A histidine on one of the target's helices stood out at the binding site, its ring able both to rest against nonpolar side chains and to form hydrogen bonds. The target was a DUF4404 family protein from Psychrosphaera, or possibly one domain of it, with the sequence: MEEFNMLPVELVDSLSKLHAELETSKDVDPQTLNQVRELDKQLHEMLKSNELKAEETMLSQLLALEAKFAAEHPTLERITRDVIDRLAMMGV

The starting design, a helical minibinder of 77 residues, had the sequence: SSRERLEEAREELRELIEELREEDGEFPYILAETLEIMLDKIEEHVRSGSGVPVEELIEAAEALIASARGFLEAVRR

All structures and effects on binding described here were computed predictions, not laboratory measurements. Each mutant was made from the current lead, the best design up to that point, and compared with it. Residues belong to the binder unless marked as the target's.

## Mutant 1: E33→S/F71→I

In the starting design, E33 on helix 2 formed a hydrogen bond with target H44, and F71 on helix 3 lay against target H19. Replacing both was predicted to destabilize the complex severely. No reliable binding geometry emerged. Serine may have been too short and isoleucine a poor substitute for a flat ring, but their effects could not be separated.

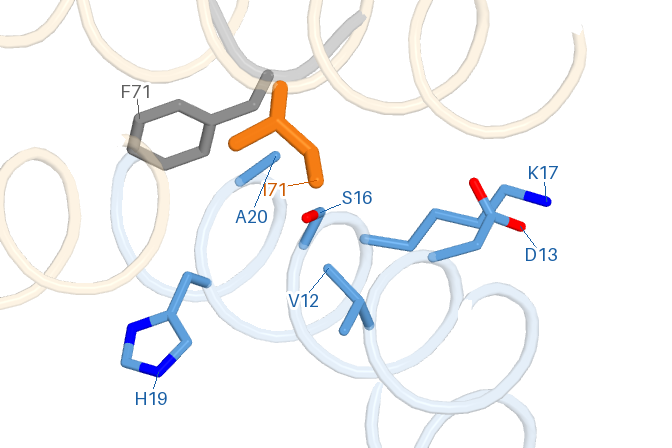
F71→I laid onto the earlier pose, with the old side chain gray, the new one orange, and target residues including S16, H19 and A20 blue. Only one of the repeated predictions is pictured each time, with dashes for its possible hydrogen bonds; the description keeps to bonds found in a majority of the models.

## Mutant 2: I30→T/V52→R

I30 on helix 2 rested against target D40, L43 and H44, while the loop residue V52 touched target M6. The pair was predicted to be strongly destabilizing, and the binder could not be placed with confidence. Both replacements made a nonpolar contact more polar, so either could have been responsible.

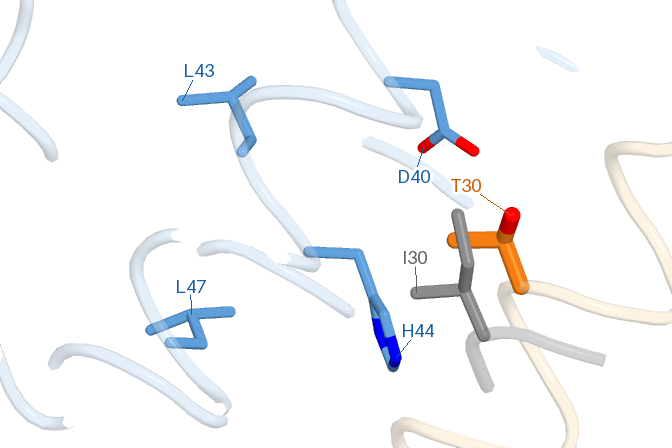
I30→T beside target D40, L43, H44 and L47.

## Mutant 3: A74→R

The methyl group of A74, near the end of helix 3, met target A20. Arginine here was predicted to destabilize the complex greatly. The binder's position became uncertain, suggesting that the starting interface could not readily accommodate the long, charged side chain.

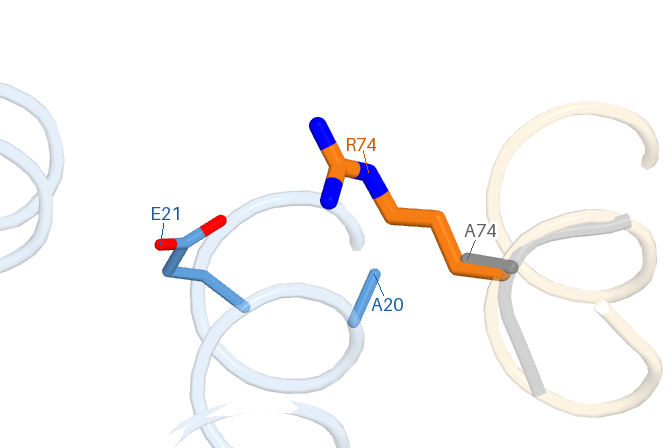
A74→R laid onto the earlier pose, near target A20 and E21.

## Mutant 4: Y29→R/L64→R

Y29 on helix 2 leaned on target H44, and L64 on helix 3 covered target V9 and V12. A large destabilization was predicted, with no dependable arrangement of the chains. Placing a charge against valines was a plausible cause, although losing the tyrosine may also have mattered.

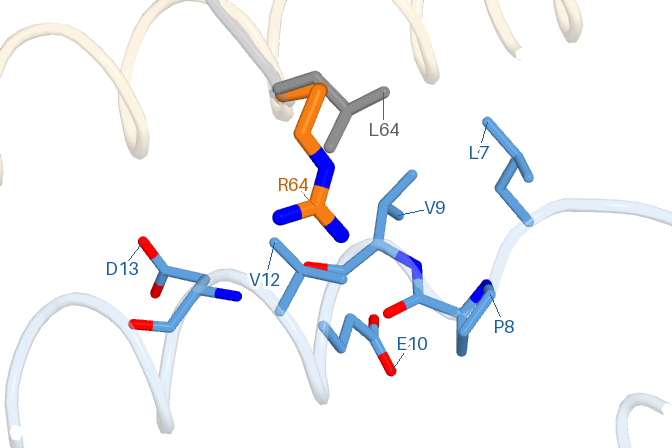
L64→R laid onto the earlier pose, near target V9, V12 and D13.

## Mutant 5: A74→I

Isoleucine took the place of the alanine facing target A20. This was predicted to destabilize the complex. I74 still touched target A20 and gained no other partner, so the contacts did not explain the decline.

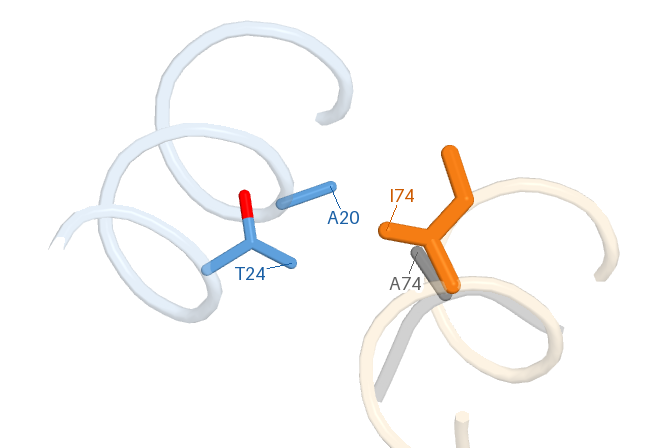
A74→I with target A20 and T24.

## Mutant 6: T34→S/V75→H

T34 on helix 2 contacted target V12, and V75 on helix 3 contacted target E23. Together the replacements were predicted to destabilize the complex sharply. The model found no convincing placement, perhaps because serine lacked threonine's methyl group or because histidine fitted poorly in the space left by valine.

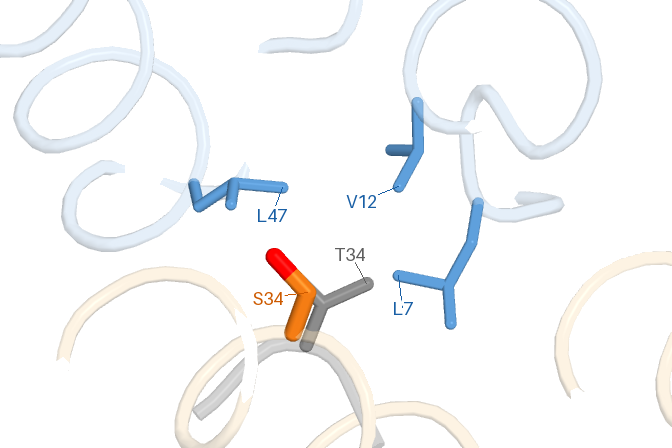
T34→S laid onto the earlier pose, near target L7, V12 and L47.

## Mutant 7: V52→T/E56→V

V52 in the loop lay against target M6, which E56 on helix 3 only grazed. The mutant was predicted to stabilize the complex and became the current lead. Neither new residue held a steady target contact, but the hydrogen bond to target H44 passed from E33 to E26, which also settled against target D40 and H44. The benefit therefore seemed indirect and could not be assigned to either replacement.

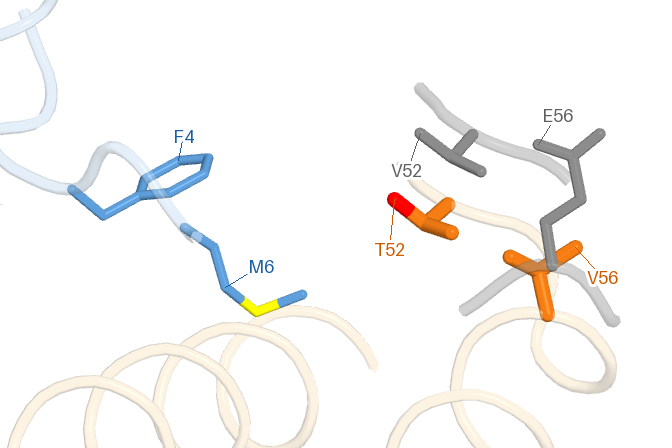
V52→T/E56→V with target F4 and M6.

## Mutant 8: A74→R

Arginine again replaced the alanine beside target A20, now in a binder carrying T52 and V56. The prediction was a strong destabilization. R74 touched target A20, formed a salt bridge with target E21 and hydrogen-bonded to target T24. However, the binder shifted, separating E26 from target H44 and E33 from target L47. Attractive local contacts had apparently come at the expense of helix 2.

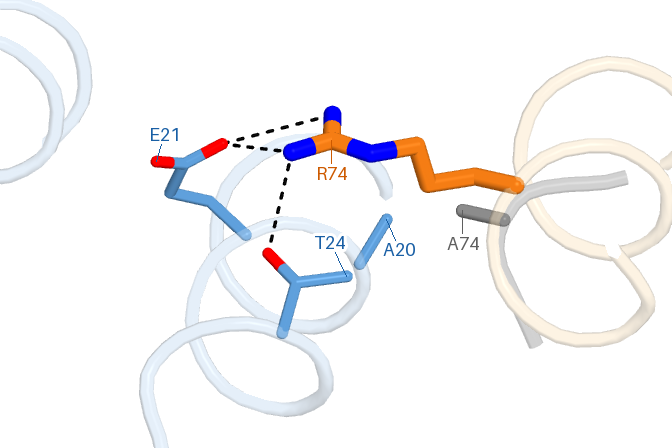
A74→R with target A20, E21 and T24.

## Mutant 9: G25→R

G25, in the loop before helix 2, had no lasting contact with the target. Its replacement by arginine was predicted to stabilize the complex and was carried forward. R25 lay along target E23 and formed a salt bridge with it. As the binder moved, E26 left target D40 and H44 for a salt bridge with target R37, and F27 reached target L22. These complementary charge pairs probably helped to anchor the new orientation.

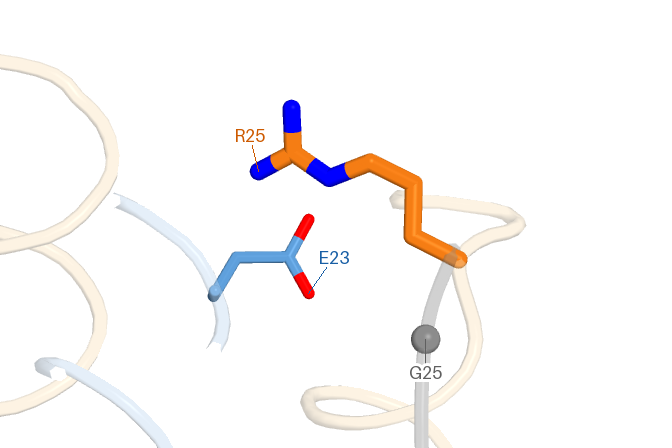
G25→R near target E23, with the old binder laid onto the new pose.

## Mutant 10: I37→N

In the current lead, I37 on helix 2 nestled among target H44, L47 and K48. Asparagine was predicted to destabilize the complex heavily. N37 merely brushed target K48, and M38 lost target L7 and V12, although T52, V56 and A60 gained contact with target F4. A polar amide was probably ill suited to a patch formed by a ring, a leucine and a lysine's hydrocarbon stem.

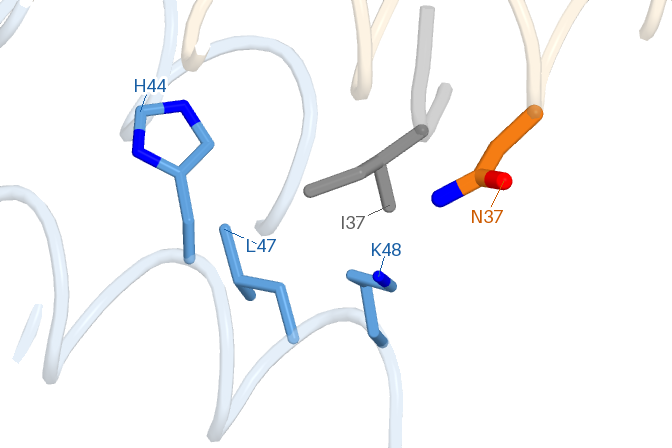
I37→N with target H44, L47 and K48.

## Mutant 11: H45→N/A74→R

H45 on helix 2 had no steady partner on the target, and A74 now only skimmed target A20 and T24. This combination was predicted to stabilize the complex, and both replacements entered the current lead. N45 met target F4, while R74 touched target A20 and formed a salt bridge with target E21. T52 also engaged target F4, hydrogen-bonding to its backbone, and M38 exchanged target L7 for V9.

Arginine alone had twice been unfavorable at this position, once despite the same salt bridge. Its acceptance here may have reflected N45 or the orientation that came with R25, but no mutant distinguished these possibilities.

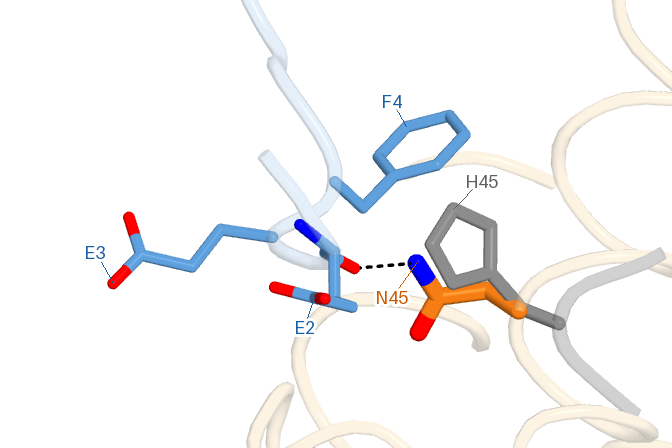
H45→N with target E2, E3 and F4.

## Mutant 12: F27→L/L64→S

F27 on helix 2 sat among target H19, L22, E23, L33 and V36, and L64 still covered target V9 and V12. The smaller side chains were predicted to destabilize the complex severely, leaving no trustworthy binding geometry. Lost hydrophobic packing was the likely reason, though the share due to each position was unknown.

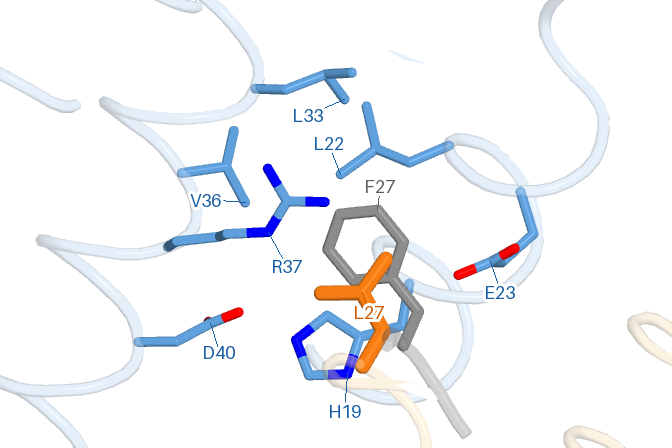
F27→L with target residues including H19, L22, L33 and V36.

## Mutant 13: E26→D/L31→F

On helix 2, E26 paired with target R37 and L31 touched target S16. Predicted stability was essentially unchanged, and the current lead was retained. D26 preserved the salt bridge, and F31 reached target V12 as well as S16. The shorter acid and larger ring appeared to be tolerated together, but the extra contact brought no evident gain.

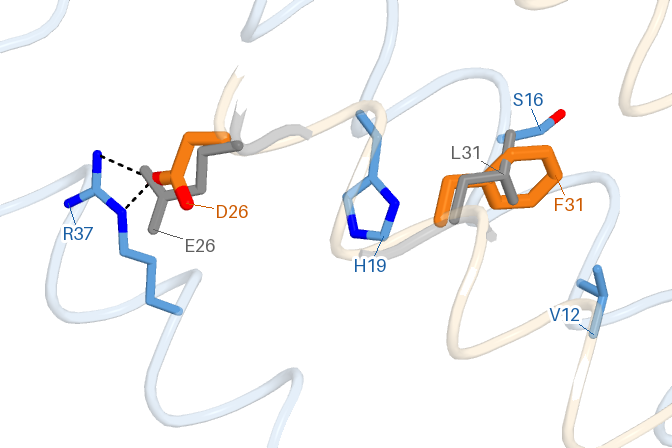
E26→D/L31→F with target V12, S16, H19 and R37.

## Mutant 14: E62→R

E62 on helix 3 made no persistent contact with the target. Reversing its charge was predicted to destabilize the complex greatly, and the binder could no longer be positioned reliably. Interface contacts offered no explanation; a disturbed charge balance within the binder was one possibility.

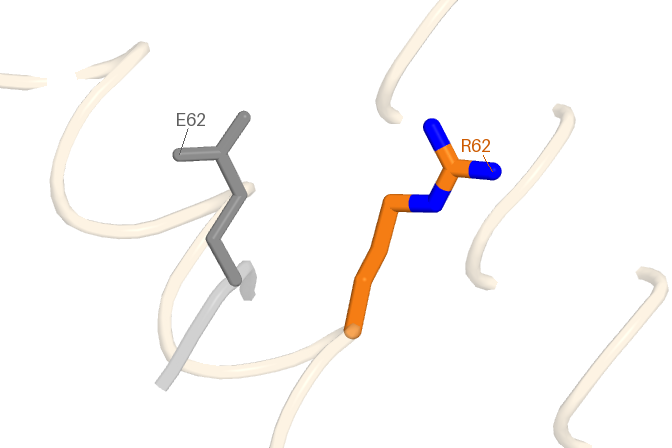
E62→R, with no target residue close enough to be drawn.

## Mutant 15: I37→T

Threonine replaced the isoleucine lying against target H44, L47 and K48. The mutant was predicted to destabilize the complex, though less than I37→N had. T37 kept contact with target L47 and K48 and hydrogen-bonded to target H44, while T34 lost its own bond to that histidine. Threonine's branched shape and methyl group probably preserved some of the packing that asparagine could not supply.

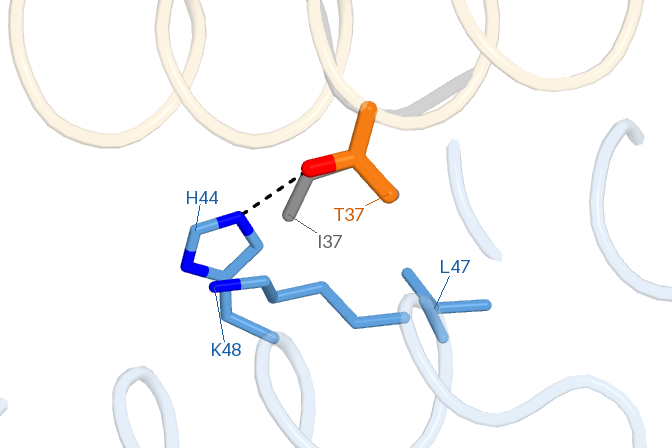
I37→T with target H44, L47 and K48.

## Mutant 16: K41→Q/R74→V

K41 on helix 2 donated a hydrogen bond to the backbone of target L47, and R74 contacted target A20 and E21. The replacements were predicted neither to stabilize nor to destabilize the complex appreciably, and were not kept. Q41 made the same backbone bond, while V74 touched target A20 without the salt bridge. This suggested that a neutral donor sufficed at position 41 and that the bridge to target E21 was dispensable.

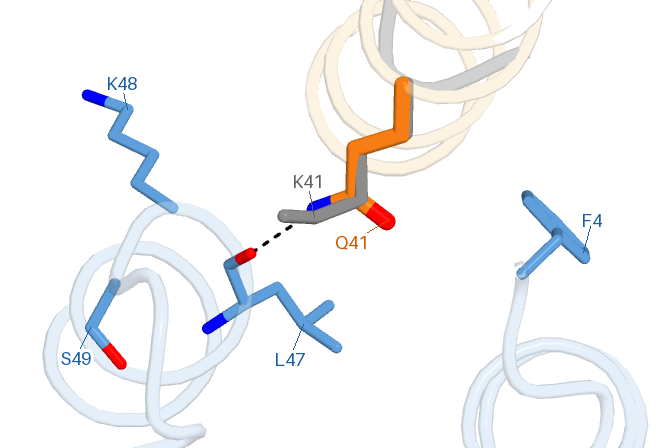
K41→Q with target F4, L47, K48 and S49.

## Mutant 17: F27→K

Lysine was substituted for the ring enclosed by target H19, L22, E23, L33 and V36. A large destabilization was predicted. K27 found no steady partner, the binder shifted, and R25 and E26 lost contacts with target E23 and R37, respectively. The largely nonpolar pocket probably disfavored a charge, and the phenylalanine may also have held its neighbors in place.

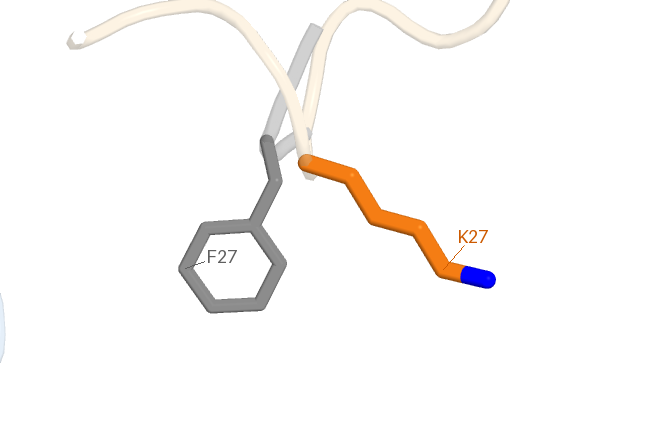
F27→K, with the old binder laid onto the new pose and no target residue near enough to be drawn.

## Mutant 18: L57→Q

L57 on helix 3 rested against target F4. Glutamine was predicted to destabilize the complex. Q57 made no consistent target contact, presumably because its amide was a poorer partner for the aromatic ring than leucine had been.

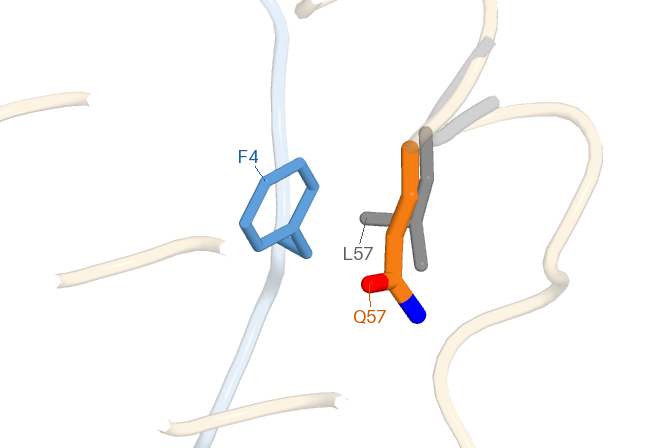
L57→Q with target F4.

## Mutant 19: L31→F/I58→A

L31 touched target S16, whereas I58 on helix 3 had no regular target contact. The pair left predicted stability about the same and was not adopted. F31 again added target V12, A58 stayed clear of the interface, and K41 gained a hydrogen bond to the backbone of target K48 while E59 lost target M6. Position 31 seemed to have room for a ring without needing one, although phenylalanine was never tried alone.

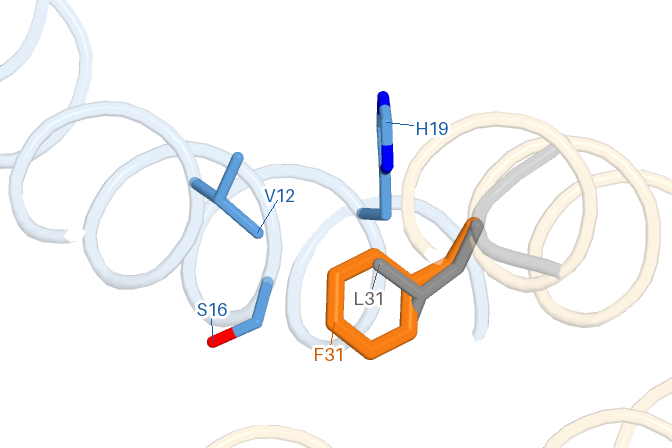
L31→F with target V12, S16 and H19.

## The final design and the target's preferences

The best design was mutant 11, which carried G25→R/H45→N/V52→T/E56→V/A74→R. These replacements were predicted to stabilize the complex greatly relative to the start, and the interface was modelled with confidence. Its sequence was: SSRERLEEAREELRELIEELREEDREFPYILAETLEIMLDKIEENVRSGSGTPVEVLIEAAEALIASARGFLERVRR

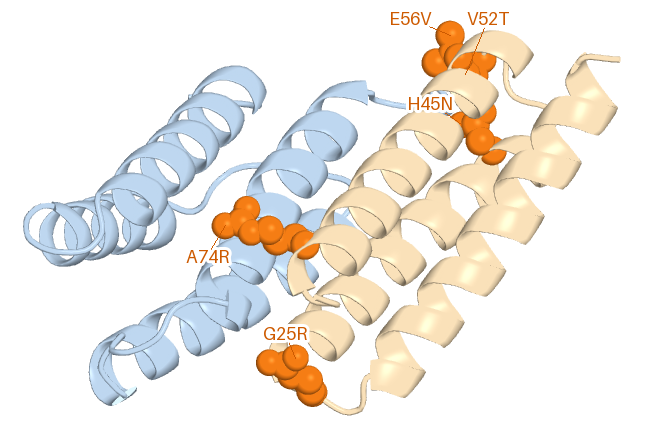
The whole final complex, with the target pale blue, the binder pale orange and the side chains that differ from the start as orange spheres.

The predictions favored nonpolar anchors along helices 2 and 3. Single replacements supported phenylalanine at position 27, in the pocket around target L22, L33 and V36; isoleucine at 37, against target H44, L47 and K48; and leucine at 57, against target F4. I30, T34, L64 and F71 also lined the interface, but were altered only in double mutants.

Around these anchors, the predictions favored complementary polar groups: arginine at 25 for target E23, an acid at 26 for target R37, and a hydrogen-bond donor at 41 for the backbone of target L47. N45 and T52 met target F4, although neither was assessed alone. Position 74 accepted larger residues only in some backgrounds.

The changes to avoid, according to the predictions, were polar or charged side chains at the nonpolar anchors, arginine in place of E62, and new local contacts gained at the cost of the wider interface.